Target, the putative TLR4 regulator and MIR-interacting MSAP from Pulicidae: MKNFLILVLLCTMKTIVESQIDINELKCLICQVTIDELLDDIGSVDPNKKVNVGNFRLDGSGNANSQKIPYTKSEVYLSDLLDSVCDKMDDYVRAVTKKTQQLTLLRIVSKDGKMNSKMSDVDVIQDGDLNKSLKYYCEGILGENEDEIVKVLLQDTENLHYKVCNELTSLCDEDKMDNEILHGEL

Starting design, a 67-residue minibinder: SEEERRKRERELARARARLRRMTRLLVELIIMLANSGGGDTDWMIQLIIYLRNVIADIRREIAELEQ

Predicted starting complex, target first:
């Protein structure tokens, strides 16, 4: 009887400790997976799909009417993308690696449609309220930086993780990106 | 009021779609666990518990939106 009560108390304490995470580290991870989802959406669009620039201030020759840009560079596409991408956070779980106890975010189903094989390497954080925080923080990051993120997306999307998560927002520092590389130096 | 009704309908549709996705994943995990032969099952059990909690949360959200 006494050992059972002690075990219940220990389980309760363990749950409380496991729900306490470094919010700054979490925001860096959320930024990184948000950029992953942006690039996936952009990459799924036909690169030959084009739209007209809706500007009519021409010399009557119609140059702006003849100007087409890739659909993925259009304001309507990017606005819709940024308004919807944080819904993808529902597909992620917070977890800690079994070996190093390092916080990570994993997609439950990998891009190939199969259960993510990395799930066996982690312990899933069970607090459902913290999962709602993923979408909340995603929306905060994008909402605070929307104009600058659109500007970067209109340019070259090479190194987009670094440009947004390190340079623009400072959510990931160079050491954090290097830490992930160093830990994955395997 | 019409905008509120349309917003609620979109939220319901999203929540119901999410419920279907999470339920499908839960069923897949249960089948995987049953076929595992007992090895390396801890992660499946953890994820099953997690998904059951997520599904319960989604059902509460749907109930609130239907009121």

The site combines an acidic patch (target D87, D90 and D91), a hydrophobic surface (target I108, V109, M115 and M119) and a strand carrying target D123 and V124. Residues not marked as the target's belong to the binder. Structures and outcomes here are computed predictions, with no binding measurements behind them. Each variant is built on and compared with the reference, the best design so far.

Problem: What does R18F, in the first helix, do?

Solution: It is predicted to weaken binding greatly. R18 forms a salt bridge with target D90, which nonpolar phenylalanine cannot replace. The variant has no reliably modelled placement, so this explanation is an inference.

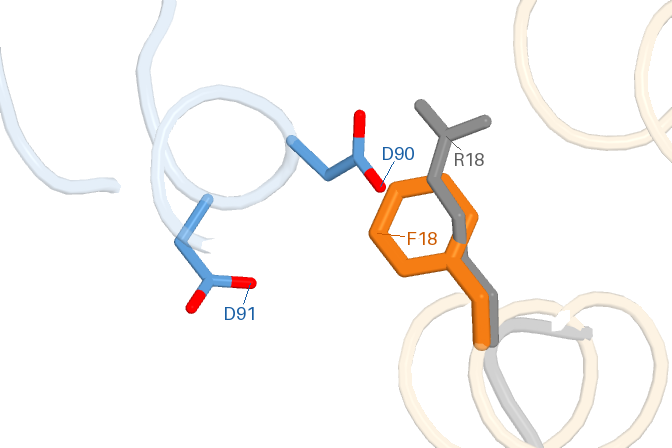
R18F overlaid on the earlier pose, with the old side chain gray, the new one orange, and target D90 and D91 blue. In every panel, a dashed line is a polar contact in that particular model; the text goes by what most predictions agree on, which may be fewer bonds.

Problem: How does D42A+V54D, in the second helix, fare?

Solution: Predicted affinity decreases. Alanine gives up the salt bridge to target K98, although D40 takes it over. V54 only grazes target N131, and its charged replacement finds no stable partner. Either change could be responsible.

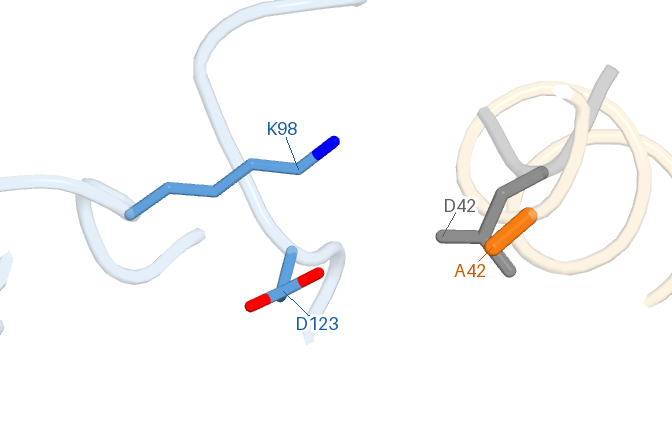
D42A beside target K98 and D123.

Problem: What follows from L25W, in the first helix?

Solution: Predicted affinity rises, and this variant becomes the reference. Leucine rests on target V109 alone, whereas tryptophan also reaches target D91, I108 and M115. Its broad ring probably covers the hydrophobic surface more fully.

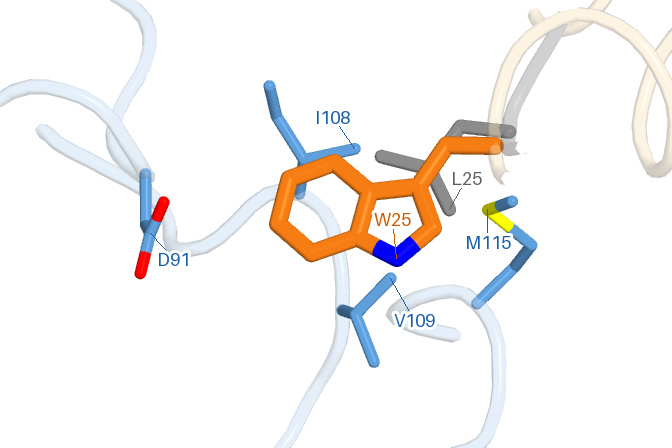
L25W with target D91, I108, V109 and M115.

Problem: What happens with R14N+L47N, one change in each helix?

Solution: Predicted affinity falls sharply, and the binder's placement becomes uncertain. In the reference, R14 pairs with target D87 and L47 lies against target I108 and M119. Asparagine removes the former's charge and the latter's hydrophobic surface, and either loss may matter.

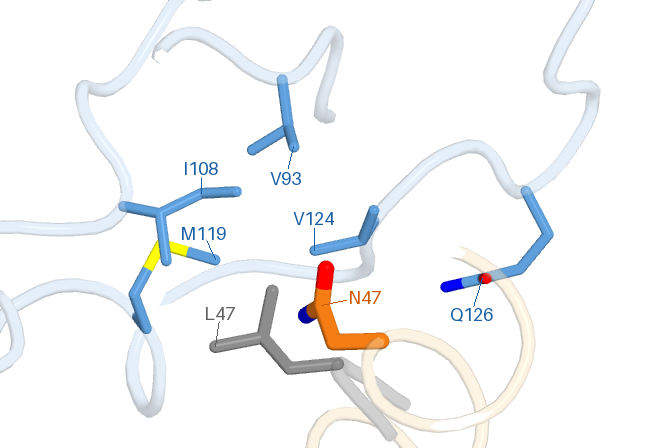
L47N among target V93, I108, M119 and V124.

Problem: How does the second helix take Q46K+I49L?

Solution: The pair is predicted to impair binding. Lysine makes a salt bridge with target D123 but loses glutamine's packing and hydrogen bond to the backbone at target V124. L49 merely brushes target Q126, where isoleucine sat snugly, and D42 parts from target K98. The new charge pair apparently cannot cover these losses.

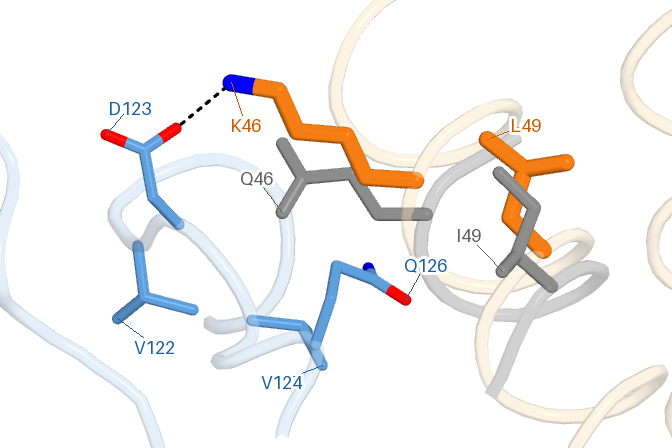
Q46K+I49L along target D123, V124 and Q126.

Problem: What is the effect of L29K+D57E?

Solution: Predicted affinity is much lower. Lysine still lies against target M115, but W25 loses contact with that methionine, while E57 scarcely reaches target K132. A charge on the hydrophobic surface is a plausible cause, though L29K is not tested alone.

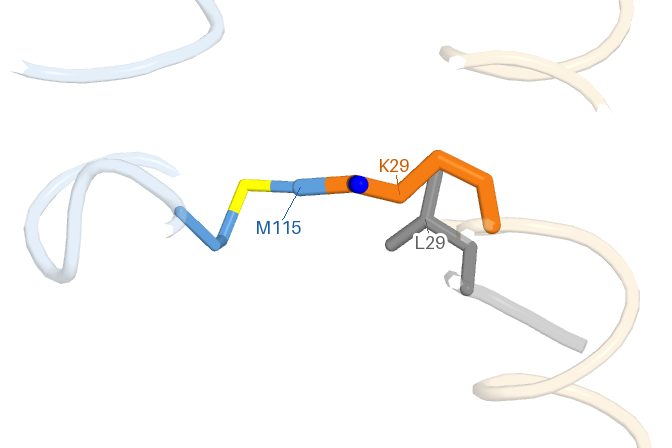
L29K next to target M115.

Problem: Where does R14Y+W25D lead?

Solution: It is predicted to impair binding severely. Tyrosine trades the salt bridge with target D87 for hydrogen bonds to that residue's backbone and to target D90. Aspartate keeps only a glancing touch on target V109, and the binder shifts. Replacing a large ring with a small acid probably suits this surface poorly, but both changes may contribute.

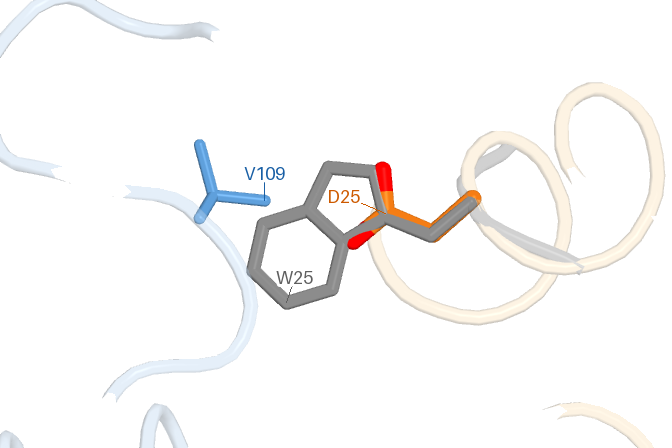
W25D near target V109, with the old binder overlaid on the new pose.

Problem: What does N53Q, in the second helix, do?

Solution: Predicted affinity is essentially unchanged. Asparagine just skims target Q126, and the longer glutamine makes no lasting contact, so little seems to be at stake. The L25W design remains the reference.

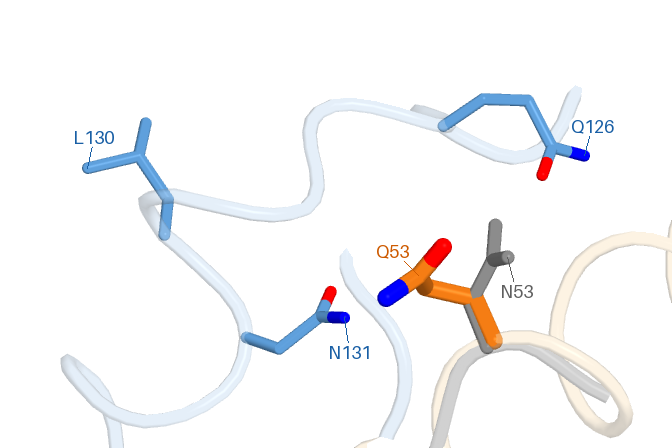
N53Q with target Q126, L130 and N131.

Problem: How does R21H, in the first helix, fare?

Solution: Predicted affinity decreases steeply. The salt bridge to target D91 becomes a hydrogen bond, and W25 loses its hold on target D91 and I108. Shorter and mostly neutral, histidine seems to sacrifice both the charge pairing and the neighbouring fit.

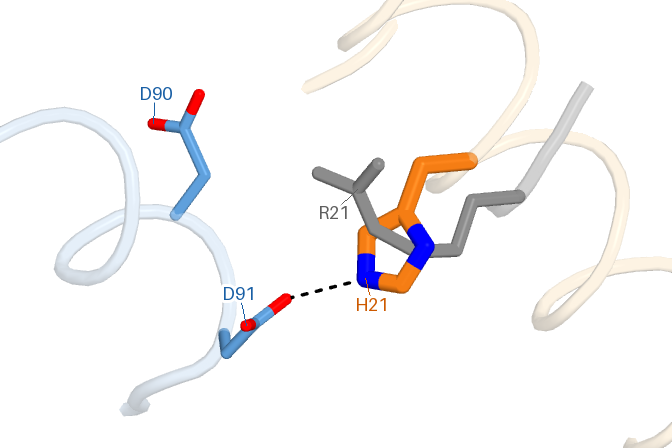
R21H facing target D90 and D91.

Problem: What comes of L47M+L51F?

Solution: It is predicted to weaken binding. Methionine adds contact with target V124, and phenylalanine settles against target I108 and M115. However, E28 leaves target M115, D42 leaves target K98, and Q46 packs less against target V124. Extra bulk here may disturb the surrounding interface.

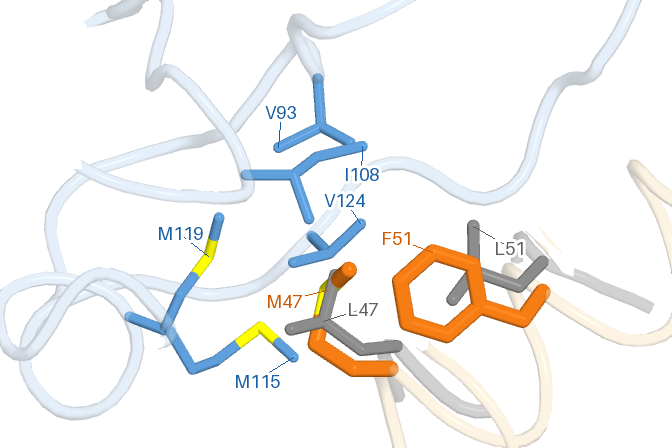
L47M+L51F amid target I108, M115, M119 and V124.

Problem: How does the first helix take R18L+L29H?

Solution: Predicted affinity is far lower, and no dependable bound arrangement emerges. Leucine cannot reproduce arginine's polar interaction with target D90, while histidine puts a polar ring where leucine met target M115. Their effects cannot be separated.

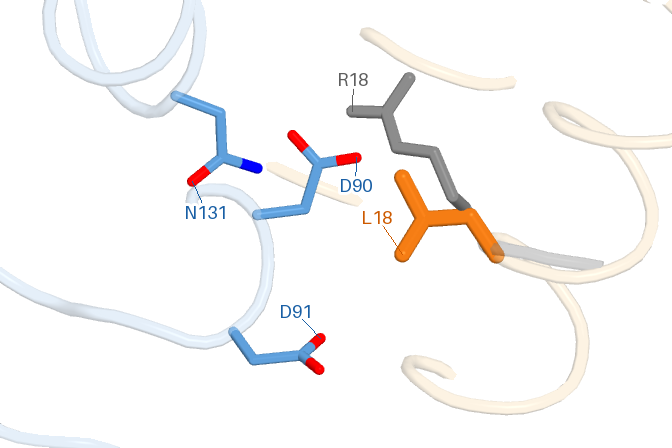
R18L overlaid on the earlier pose, near target D90, D91 and N131.

Problem: What is the effect of A15L+D57S?

Solution: Predicted affinity increases, and both changes join L25W in the reference. Neither position steadily touches the target, before or after. Elsewhere, M22 gains contact with target D91 and I108, R18 exchanges its salt bridge with target D90 for a hydrogen bond to that residue's backbone, and R14 loses its bridge to target D87. The benefit may be indirect, as the contacts do not clearly explain it.

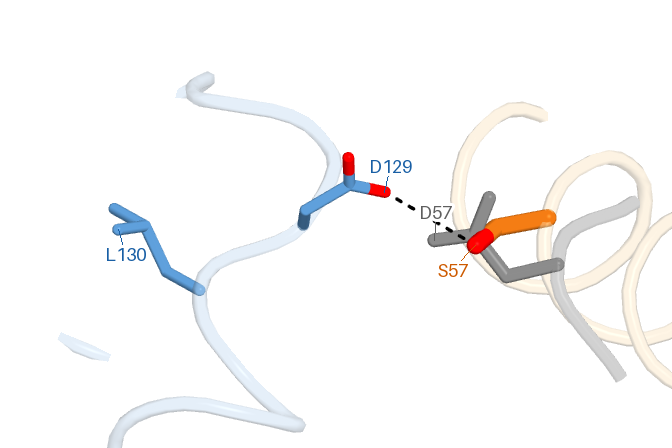
D57S with target D129 and L130.

Problem: What happens with R18H+G39K?

Solution: It is predicted to weaken binding greatly. Histidine stays against target D90 but loses the backbone hydrogen bond and the contact with target N131. K39, in the loop, finds no partner, and E61 loses its salt bridge to target K132. Replacing a flexible glycine might strain the turn.

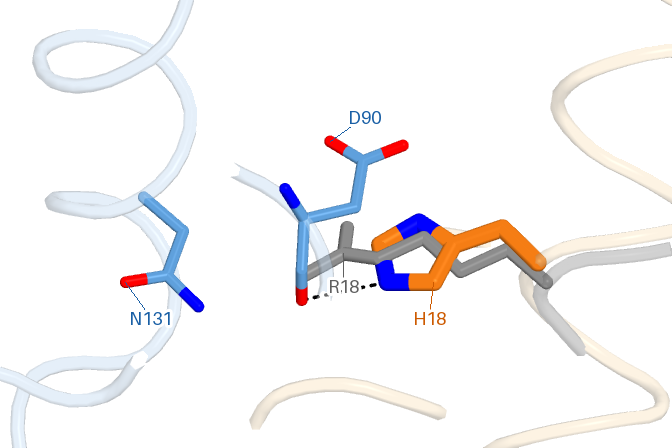
R18H beside target D90 and N131.

Problem: And what of R18H+I58V?

Solution: Predicted affinity holds about level, and the reference stands. This time histidine both touches target D90 and hydrogen bonds to target N131, while position 58 stays out of contact. Histidine can therefore be tolerated, which points toward G39K, or its combination with R18H, in the previous variant.

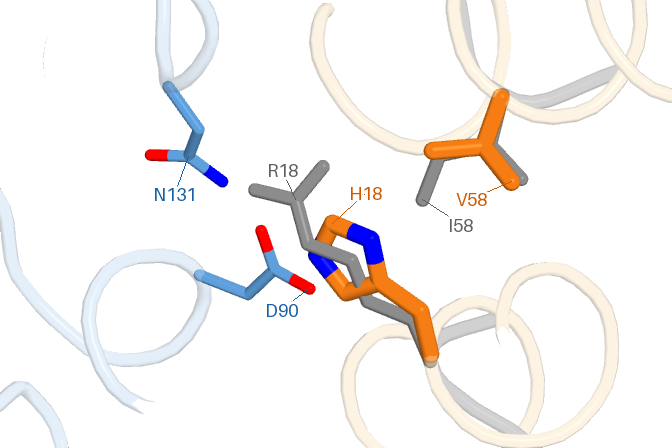
R18H+I58V with target D90 and N131.

Problem: What does N53Q do on the current reference?

Solution: Predicted affinity stays much the same, so the change is not kept. Glutamine now hydrogen bonds to target Q126 and the backbone of target G128. Meanwhile M22 loses target D91 and I108, possibly offsetting the gain.

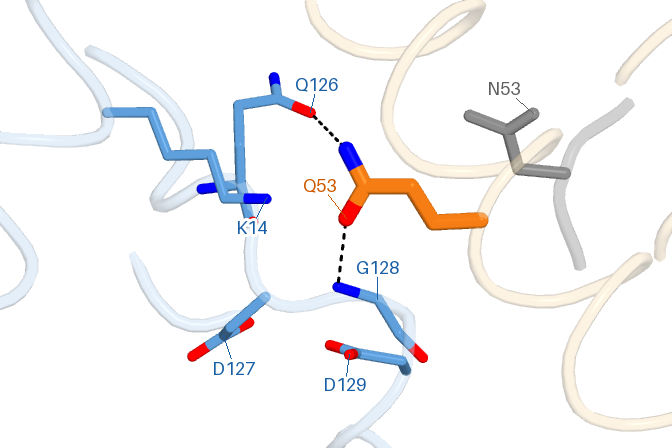
N53Q near target Q126, D127 and G128.

Problem: How does E11D+N53Q compare?

Solution: Predicted affinity is again about equal, and neither change is carried forward. Glutamine makes the same bonds to target Q126 and G128, with the same losses at M22. Neither acid at position 11 engages the target, so shortening it appears neutral.

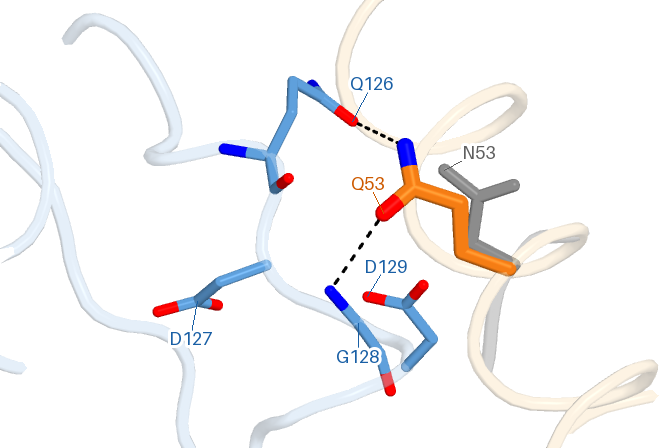
N53Q alongside target Q126, G128 and D129.

Problem: What follows from W25F+Q46K?

Solution: Predicted affinity falls a long way. Phenylalanine retains target I108 and V109 but does not reach target D91 or M115. Lysine again pairs with target D123 at the expense of target V124, and D42 releases target K98. Both the smaller ring and the missing amide may contribute.

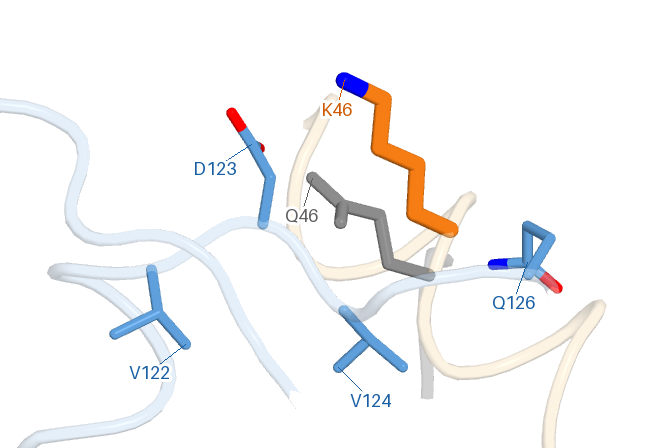
Q46K beside target D123, V124 and Q126.

The best design overall is A15L+L25W+D57S, with a confidently modelled interface and much higher predicted affinity than the start: SEEERRKRERELARLRARLRRMTRWLVELIIMLANSGGGDTDWMIQLIIYLRNVIASIRREIAELEQ

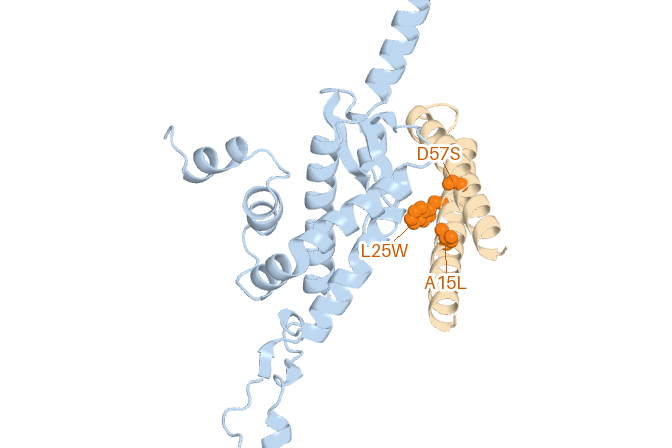
The whole final complex, with the target pale blue, the binder pale orange and the side chains changed from the start as orange spheres.

The predictions favor a binder that meets the acidic patch with polar, preferably basic, side chains. The clearest case is arginine at 21, opposite target D91. Position 18 seems to need hydrogen bonding more than a salt bridge, since histidine can be tolerated while variants with phenylalanine or leucine fare badly. Arginine at 14 is also favored, though it is never changed alone.

On the hydrophobic surface, the predictions favor tryptophan at 25, supported by leucines at 29 and 47. Along the strand they favor glutamine at 46, whose amide reaches the backbone of target V124. W43 and Y50 also carry contacts but are untested. Leucine at 15 and serine at 57 help as a pair without steady contacts of their own.

Judging mostly from combined changes, the things to avoid are polar or charged residues at 25, 29 and 47, extra bulk around 47 and 51, and lysine at 39 or 46. Added contacts, such as those of Q53, need not raise predicted affinity when others are lost along the way.